The target was a bacterial acetyltransferase, or possibly one domain of it. The site lay almost entirely on loops, with one strand contributing near the C-terminal end, and the binder was an antibody Fv.

Target sequence: MTNFIHPSVNLSMVDVGLGIYIQESVIVQASAKLCNNCSIHIGALVAHESVIGESTFIAHAASISGCCEVGSCCFIGTNSTILPRIKIGNYVTIGAGCVVINDIPDYAVVVGNPGKIIRYNKF

Starting design: VH: QVQLVQSGAEVKKPGASVKVSCKASGYNLAKSIVHWVRQAPGQGLEWMGRIIPKFGATKYAPRLQDRVTMTRDTSTSTVYMELSSLRSEDTAVYYCASTFGMDEYWGQGTTVTVSS VL: DVVMTQSPLSLPVTLGQPASISCKSSQSSSRFSGFGTLNWFQQRPGQSPRRLIYQGSNRDPGVPDRFSGSGSGTDFTLKISRVEAEDVGVYYCLQNYFLENLFGQGTRLEIK

Predicted starting complex, target first:
């Protein structure tokens, strides 16, 4: 698996998996972990010590604060904000512009400010 | 119909390993989360860990992480739990339980007996 | 580790009377109160566990409305408004974070 990382992004202090896709102007801070097949889109921020699970998609300008744990197969919407030390489960969708202030269970779809669960993903 | 069917009962000696299977049907294993839970005789339920079958991504209970391994075979819609270095206190019924969206399903349980 | 403490551990109940089971989490966190991650499980004699209540208060399909869940923060309650013979079994609470899945020690409900 090959990483595709825009040259503007410095990952020297980050634990980086395989199959990573990162667009320009992304910032990932020290001691963060990016698990396999994550996509991080233009201008998104992943702060210190945060863990991003396998195959999670972080949309444009999303901001993930420090010490967060984000599960696998999530969609973190454009311009959303995740507060510090938040735990997000697997198969979660965070809507665009959402401000997440609470831990989020598996399969939840969360929108608004403050974020509220409006339904659960059905497959 | 959704079903989780587990492999049959096993008798093992201390120090051996056991591998229990859990075969899923009636739903998409790739979008599920599968947990393993055990219950010693006369005791409560103990969560052992979970696997996300799409990637094989695992999380184990800290007490067991040195001895437990969970794997999957997506072509047969099957997940596995292997427990090594067995001791008499590992005698239990082992359950797989799957979430698929908001639905939750349990296997029938697999009795593992560890005796000398 | 987060410890879930159930009370009572043994609950003899007269048929048709209400029952109440308490579950307390050792981890005090306001972060749970808004979204609730507490589940309640029933295990009838000789059977696999079955989820009754998810996320504090939501009943699974097919669960009778005599079962209700409530609570927030660290204190949670499962209530049965009128106990029936089929309700005999052990009841477990589980507060799921995906990183910490610990069951309560169980409450055995019996008809006296």
């Amino acid at each position: 698996m090959t990483n595709f990382i825009h040259p503007s992004v410095n990952l020297s202090m980050v634990d980086v998996g395989l199959g990573i896709y990162i667009q320009e102007s992304v910032i990932v801070q020290a001691s963060a972990k990016l698990c396999n097949n994550c996509s991080i889109h233009i201008g998104a921020l992943v702060a210190h010590e945060s863990v991003i699970g396998e195959s999670t998609f972080i949309a444009h300008a999303a901001s993930i604060s420090g010490c967060c744990e984000v599960g696998s197969c999530c969609f973190i919407g454009t311009n959303s904000t995740i507060l510090p030390r938040i735990k997000i489960g697997n198969y979660v969708t965070i809507g665009a512009g959402c401000v997440v202030i609470n831990d989020i269970p598996d399969y939840a779809v969360v929108v608004g400010n403050p974020g509220k669960i409006i339904r659960y993903n059905k497959f | 119909q959704v079903q989780l069917v587990q492999s049959g009962a096993e008798v093992k000696k201390p120090g051996a390993s056991v591998k229990v299977s859990c075969k899923a049907s009636g739903y998409n294993l790739a979008k599920s989360i599968v947990h393993w839970v055990r219950q010693a005789p006369g005791q409560g339920l103990e969560w052992m860990g979970r696997i996300i079958p799409k990637f094989g991504a695992t999380k184990y209970a800290p007490r067991l992480q040195d001895r437990v391994t969970m794997t999957r075979d997506t072509s047969t819609s099957t997940v596995y739990m292997e427990l090594s270095s067995l001791r008499s206190e590992d005698t239990a019924v082992y359950y797989c339980a799957s979430t698929f969206g908001m639905d939750e399903y349990w296997g029938q349980g697999t009795t593992v007996t560890v005796s000398s | 580790d987060v410890v879930m403490t159930q009370s009572p551990l043994s609950l003899p109940v007269t048929l048709g009377q209400p029952a109440s089971i308490s579950c307390k989490s050792s981890q005090s966190s306001s972060r749970f109160s808004g979204f609730g991650t507490l589940n309640w499980f029933q295990q009838r004699p000789g059977q696999s566990p079955r989820r009754l209540i998810y996320q504090g208060s939501n009943r699974d399909p097919g669960v009778p409305d005599r079962f209700s869940g409530s609570g927030s923060g660290t204190d949670f309650t499962l209530k049965i408004s009128r106990v029936e013979a089929e309700d005999v079994g052990v009841y477990y609470c589980l507060q799921n974070y995906f990183l910490e899945n610990l069951f309560g020690q169980g409450t055995r409900l019996e008809i006296k």

All structures and outcomes here came from computational prediction, and none was measured. Residues are numbered sequentially along each chain, without an antibody numbering scheme.

In the starting model, heavy CDR-H1 and CDR-H2 lay against target N90 and Y91, with CDR-H1 also reaching D106 and Y107. Heavy CDR-H3 and light CDR-L2 met target Y120, while light CDR-L1 and CDR-L3 touched the stretch from R85 to G89.

## Variant 1: heavy K31F and light F98Q

The heavy K31F and light F98Q substitutions were predicted to hurt binding badly. Heavy K31 in CDR-H1 had made a backbone hydrogen bond to target Y107 and rested against F123. Light F98 in CDR-L3 had covered target I88, G89, I104, P105 and D106. The variant could not be placed reliably. A polar glutamine may have been a poor replacement for that broad aromatic contact, but either substitution could have been responsible, and neither was kept.

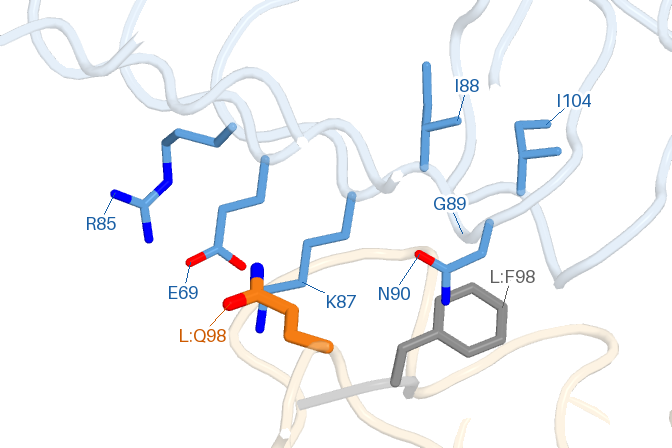
Light F98Q laid onto the earlier pose near target K87, I88, G89 and I104, with the old side chain gray, the new one orange and target residues blue. Here and below, any dashes link polar atoms that lie close in one sampled model; the text counts only contacts that most of the models share.

## Variant 2: heavy F55N

The predicted binding outlook for heavy F55N was strongly positive. In CDR-H2, the phenylalanine had lain against target E54, S55 and C73, whereas asparagine hydrogen-bonded to S55. This largely polar patch probably suited a small amide better than a hydrophobic ring. Although light F98 lost its contact with target P105, the variant became the best design so far.

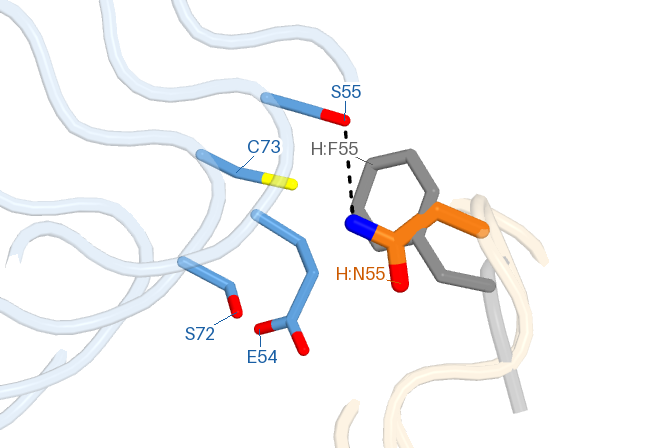
Heavy F55N beside target E54, S55, S72 and C73.

## Variant 3: light F32Y

With light F32Y in place, the binder appeared to match the best design so far in predicted affinity. This CDR-L1 residue went from grazing target D103 to resting against it. The added hydroxyl gained no hydrogen bond, and the closer contact seemed to count for little. The substitution was not kept.

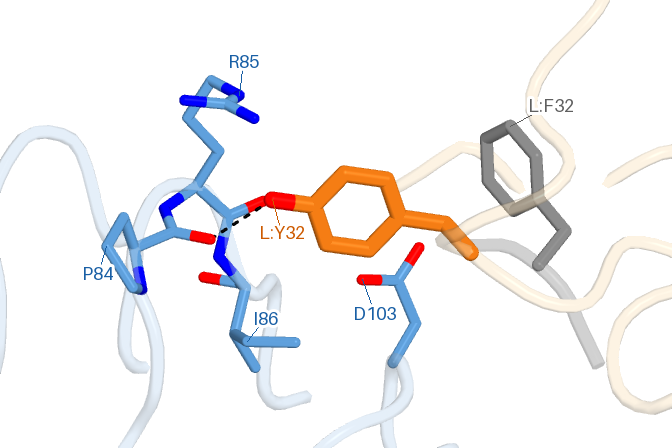
Light F32Y near target P84, R85 and D103.

## Variant 4: heavy G101Y and light L99I

For heavy G101Y with light L99I, the takeaway was that predicted binding deteriorated. Heavy G101 in CDR-H3 had only brushed target Y107 and N121. Tyrosine lay against both, reached K122 and F123, and hydrogen-bonded to the F123 backbone. Light position 99 in CDR-L3 went from no stable contact to a faint one with target E69.

Meanwhile, heavy I33 lost its contact with target N90. The bulky ring may have disturbed the fit nearby, though its effect was not separated from that of light L99I. Both were dropped.

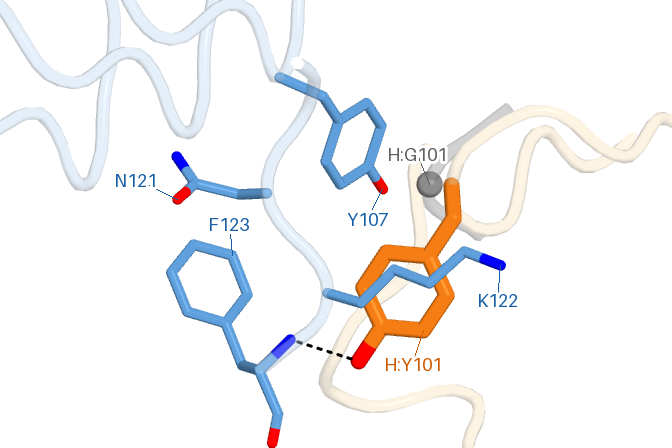
Heavy G101Y among target Y107, N121, K122 and F123.

## Variant 5: heavy S32D and heavy I33H

Heavy S32D and I33H together lowered predicted affinity sharply. In CDR-H1, heavy S32 had lightly touched target Y91 and Y107. Heavy I33 had nestled among target N90, Y91, D106 and Y107, with a backbone hydrogen bond to Y107. No dependable pose emerged for the variant. Losing the branched hydrophobic side chain, or adding an acid near target D106, could each explain this. The pair was discarded.

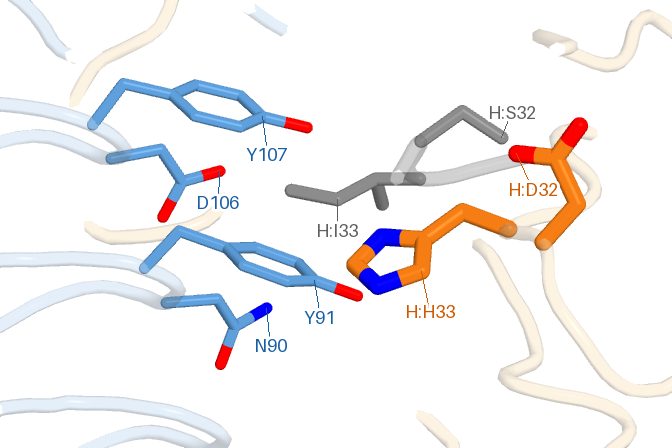
Heavy I33H and S32D beside target N90, Y91, D106 and Y107.

## Variant 6: heavy K54V and light F98R

The heavy K54V and light F98R substitutions were predicted to weaken binding greatly. Heavy K54 in CDR-H2 had skimmed target C73 and Y91, and valine retained only the slight Y91 contact. Light F98 had lain across target K87, I88 and G89, but arginine hardly reached K87. The pose shifted, and heavy N55 lost its hydrogen bond to target S55.

Swapping a ring for a positive charge beside a lysine was the likelier cause, although the substitutions were not tried separately. Neither was kept.

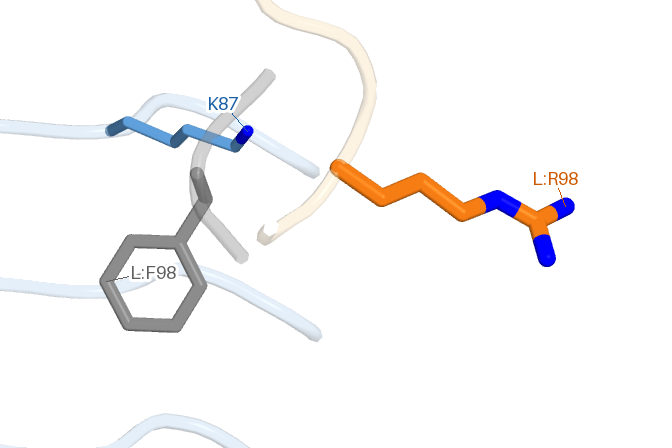
Light F98R near target K87, with the old binder laid onto the new pose.

## Variant 7: heavy G101E and heavy M102L

The modelled binding outlook for heavy G101E with M102L was positive. Where glycine had made only glancing contacts, heavy E101 lay against target K122 and hydrogen-bonded to the F123 backbone. Heavy L102, also in CDR-H3, preserved the methionine's contact with target Y120, and light Y97 gained one with K87.

Tyrosine at heavy 101 had also bonded to that backbone, so the bond alone was unlikely to explain the gain. A slimmer, acidic side chain may have suited the neighboring lysine, or the less flexible leucine may have fitted Y120 better. Both substitutions were carried forward in the new best design so far.

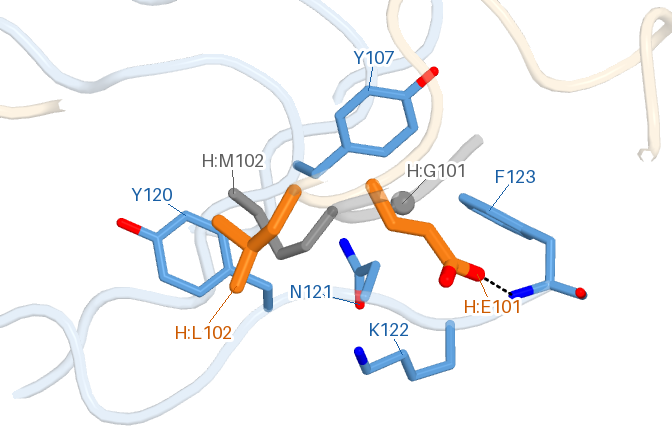
Heavy G101E and M102L near target Y107, Y120, K122 and F123.

## Variant 8: heavy I52L and heavy F100I

With heavy I52L and F100I in place, the binder was predicted to fall far short of the best design so far. Leucine in CDR-H2 still lay against target N90 and Y91. In CDR-H3, however, isoleucine lost the phenylalanine's contact with target F123 and merely grazed Y107.

The backbone hydrogen bonds from heavy A30 to target Y91 and heavy T99 to target Y107 disappeared. Light F98 left target K87 and picked up G53 and G71. These apparently conservative substitutions seemed to unsettle much of the interface, and both were dropped.

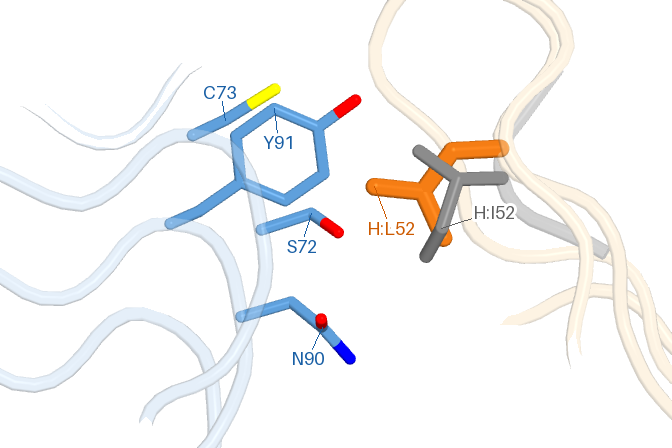
Heavy I52L beside target S72, C73, N90 and Y91.

## Variant 9: heavy F100I and light L99S

The takeaway for heavy F100I with light L99S was weaker predicted binding. Isoleucine again gave up target F123 for a marginal contact with Y107. Serine hydrogen-bonded to target E69, where leucine had held no lasting contact, while light F98 lost I88. The shared loss of the contact between two aromatic rings suggested that heavy F100 mattered. The milder decline here hinted that heavy I52L had added to the previous one. This pair was not kept.

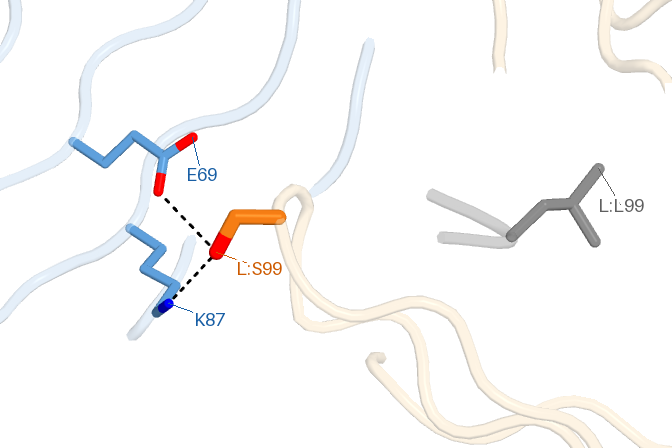
Light L99S near target E69 and K87, with the old binder laid onto the new pose.

## Variant 10: heavy N28S and light E100M

Heavy N28S and light E100M cut predicted affinity steeply. Heavy N28 in CDR-H1 had only brushed target F123, whereas light E100 in CDR-L3 had formed a salt bridge with target K87. Neither replacement held a stable contact. Losing the charge pair was the more plausible cause, though it was not isolated, and both substitutions were discarded.

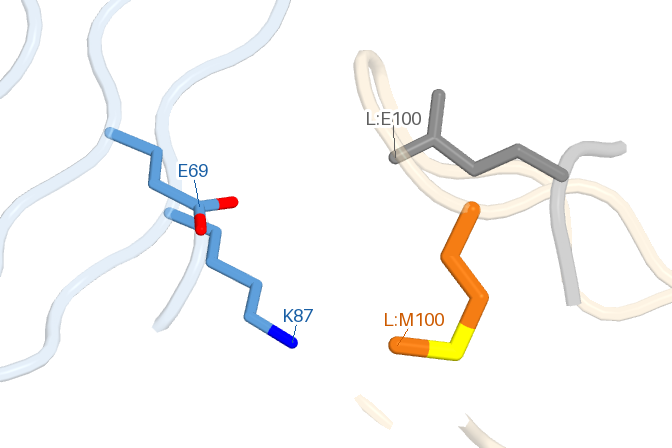
Light E100M near target E69 and K87.

## Variant 11: heavy A30T

The heavy A30T substitution was predicted to be about neutral for binding. Alanine and threonine made the same backbone hydrogen bond to target Y91. Because this CDR-H1 position acted through its main chain, a slightly larger side chain probably made little difference. Alanine was retained.

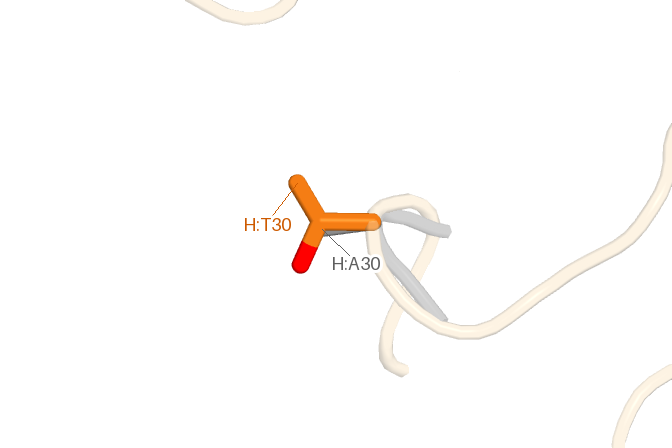
Heavy A30T, with no target residue close enough to be drawn.

## Variant 12: light L99S

The computed binding outlook for light L99S alone was neutral. Serine hydrogen-bonded to target E69 and K87, where leucine had made no consistent contact. Such bonds may do little more than replace bonds to water. The substitution was not kept, but the result pointed to heavy F100I as the source of the decline in variant 9.

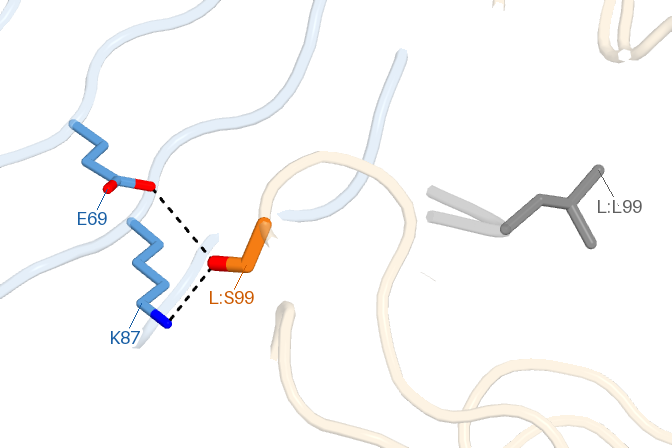
Light L99S beside target E69 and K87, with the old binder laid onto the new pose.

## Variant 13: heavy I33S

With heavy I33S in place, the binder was expected to bind far more weakly than the best design so far. Isoleucine had sat among target N90, Y91, D106 and Y107, and with serine the complex had no reliable pose. This single substitution suggested that hydrophobic bulk between the two tyrosines anchored the interface, consistent with the histidine-containing variant 5. Isoleucine stayed.

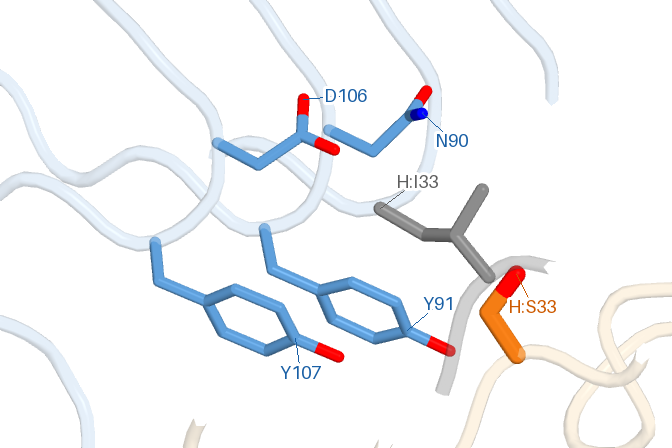
Heavy I33S among target N90, Y91, D106 and Y107.

## Variant 14: heavy L102T

For heavy L102T, the takeaway was that modelled binding declined. Threonine still touched target Y120, but being shorter and more polar, it probably covered the ring less well than leucine. Light F98 also lost target I88, and a new hydrogen bond from light R31 to the target P84 backbone did not appear to compensate. The substitution was dropped.

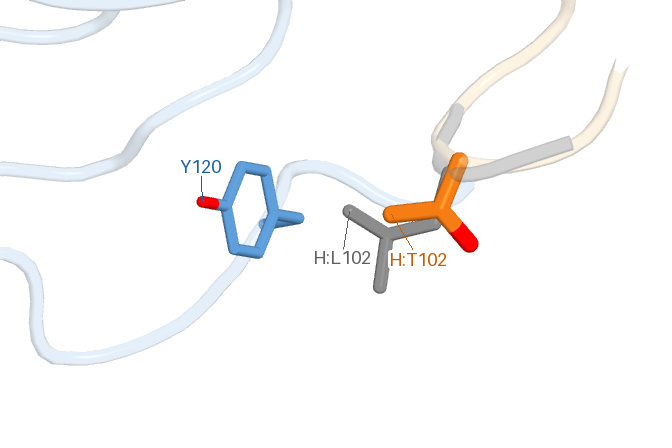
Heavy L102T against target Y120.

## Variant 15: heavy L102G and light Y97S

Heavy L102G and light Y97S greatly reduced predicted affinity. Heavy L102 had rested on target Y120, and light Y97 in CDR-L3 on target K87. With both side chains cut back, the binder had no credible placement. Removing nonpolar surface at two separate spots probably cost too much, but their shares could not be told apart. Neither substitution was kept.

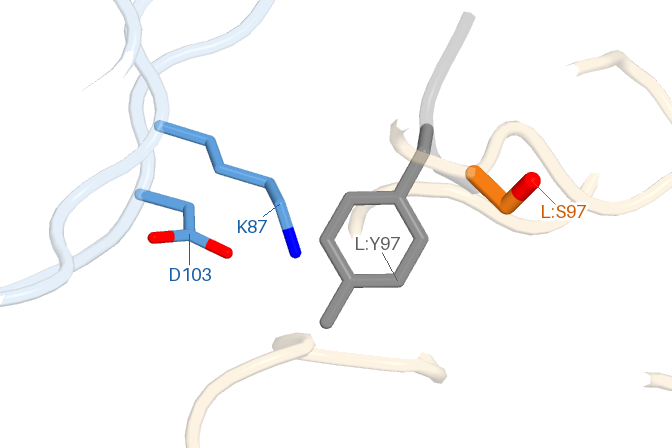
Light Y97S near target K87 and D103.

## Variant 16: heavy N55Y and heavy E101P

The heavy N55Y and E101P substitutions were predicted to hurt binding severely. Tyrosine lay against target S55 and C73 without the asparagine's hydrogen bond, much as the original phenylalanine had. Proline touched target Y107 and K122 but lost the bond to the F123 backbone.

Heavy T99 also lost its backbone bond to target Y107, and heavy F100 came off F123, although light R31 gained a bond to the target P84 backbone. Proline may have distorted CDR-H3 while tyrosine undid the earlier gain in CDR-H2. Both were discarded.

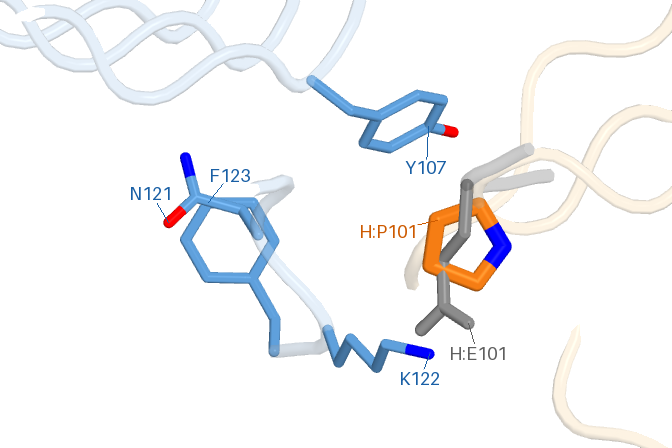
Heavy E101P among target Y107, N121, K122 and F123.

## Variant 17: heavy K31M

The predicted binding outlook for heavy K31M was essentially neutral. Methionine preserved the backbone hydrogen bond to target Y107 and the contact with F123, and added one with Y91. Heavy S32 gained a backbone bond to target Y91, and heavy E101 reached Y107, without a clear benefit. The lysine's charge therefore seemed dispensable, but the substitution was not adopted.

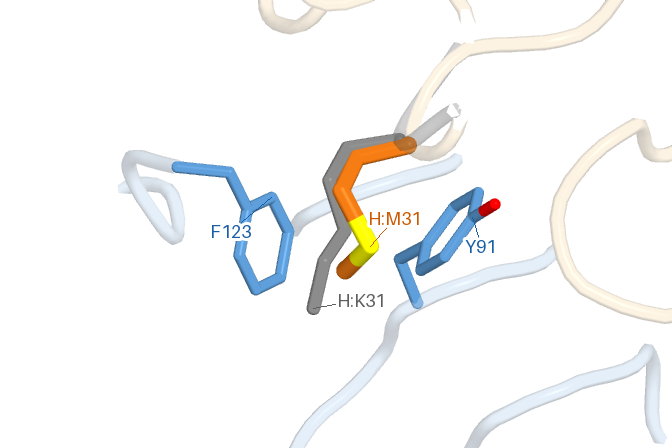
Heavy K31M beside target Y91 and F123.

## The final design

The best design overall was variant 7, which carried heavy F55N, G101E and M102L. It was predicted to bind far better than the starting design, and its interface was modelled with confidence.

Final design: VH: QVQLVQSGAEVKKPGASVKVSCKASGYNLAKSIVHWVRQAPGQGLEWMGRIIPKNGATKYAPRLQDRVTMTRDTSTSTVYMELSSLRSEDTAVYYCASTFELDEYWGQGTTVTVSS VL: DVVMTQSPLSLPVTLGQPASISCKSSQSSSRFSGFGTLNWFQQRPGQSPRRLIYQGSNRDPGVPDRFSGSGSGTDFTLKISRVEAEDVGVYYCLQNYFLENLFGQGTRLEIK

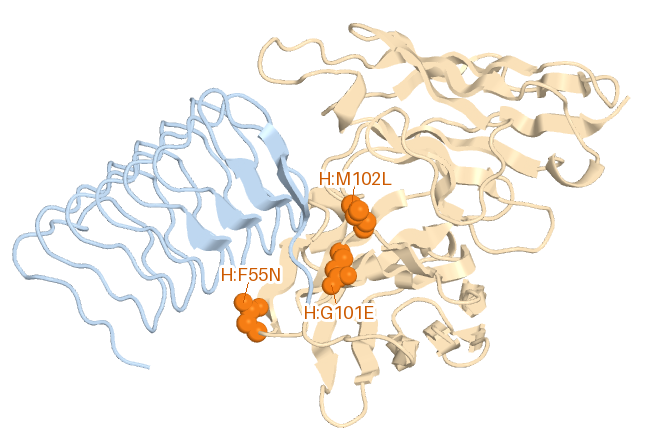
The whole final complex, with the target pale blue, the binder pale orange and the side chains that differ from the start as orange spheres.

## What this target wanted from a binder

The predictions favored a hydrophobic center, with heavy I33 between target Y91 and Y107 and heavy I52 beside it. Backbone hydrogen bonds from heavy A30, K31 and T99 held the same tyrosines. At target S55, a small hydrogen-bonding side chain, heavy N55, was preferred to an aromatic ring.

Along the target's C-terminal end, the predictions favored aromatic heavy F100 on F123 and leucine over threonine at heavy 102 on Y120. Acidic heavy E101 beside target K122 was favored too, though only in combination with heavy L102. Around target K87, the evidence came from paired substitutions and supported keeping aromatic light Y97 and F98 and acidic light E100.

The predictions argued against polar replacements at heavy 33 or light 98, shrinking heavy 100 or 102, and probably tyrosine or proline at heavy 101. Light F32Y, light L99S, heavy A30T and heavy K31M were tolerated, but adding contacts at such positions did not by itself raise predicted affinity.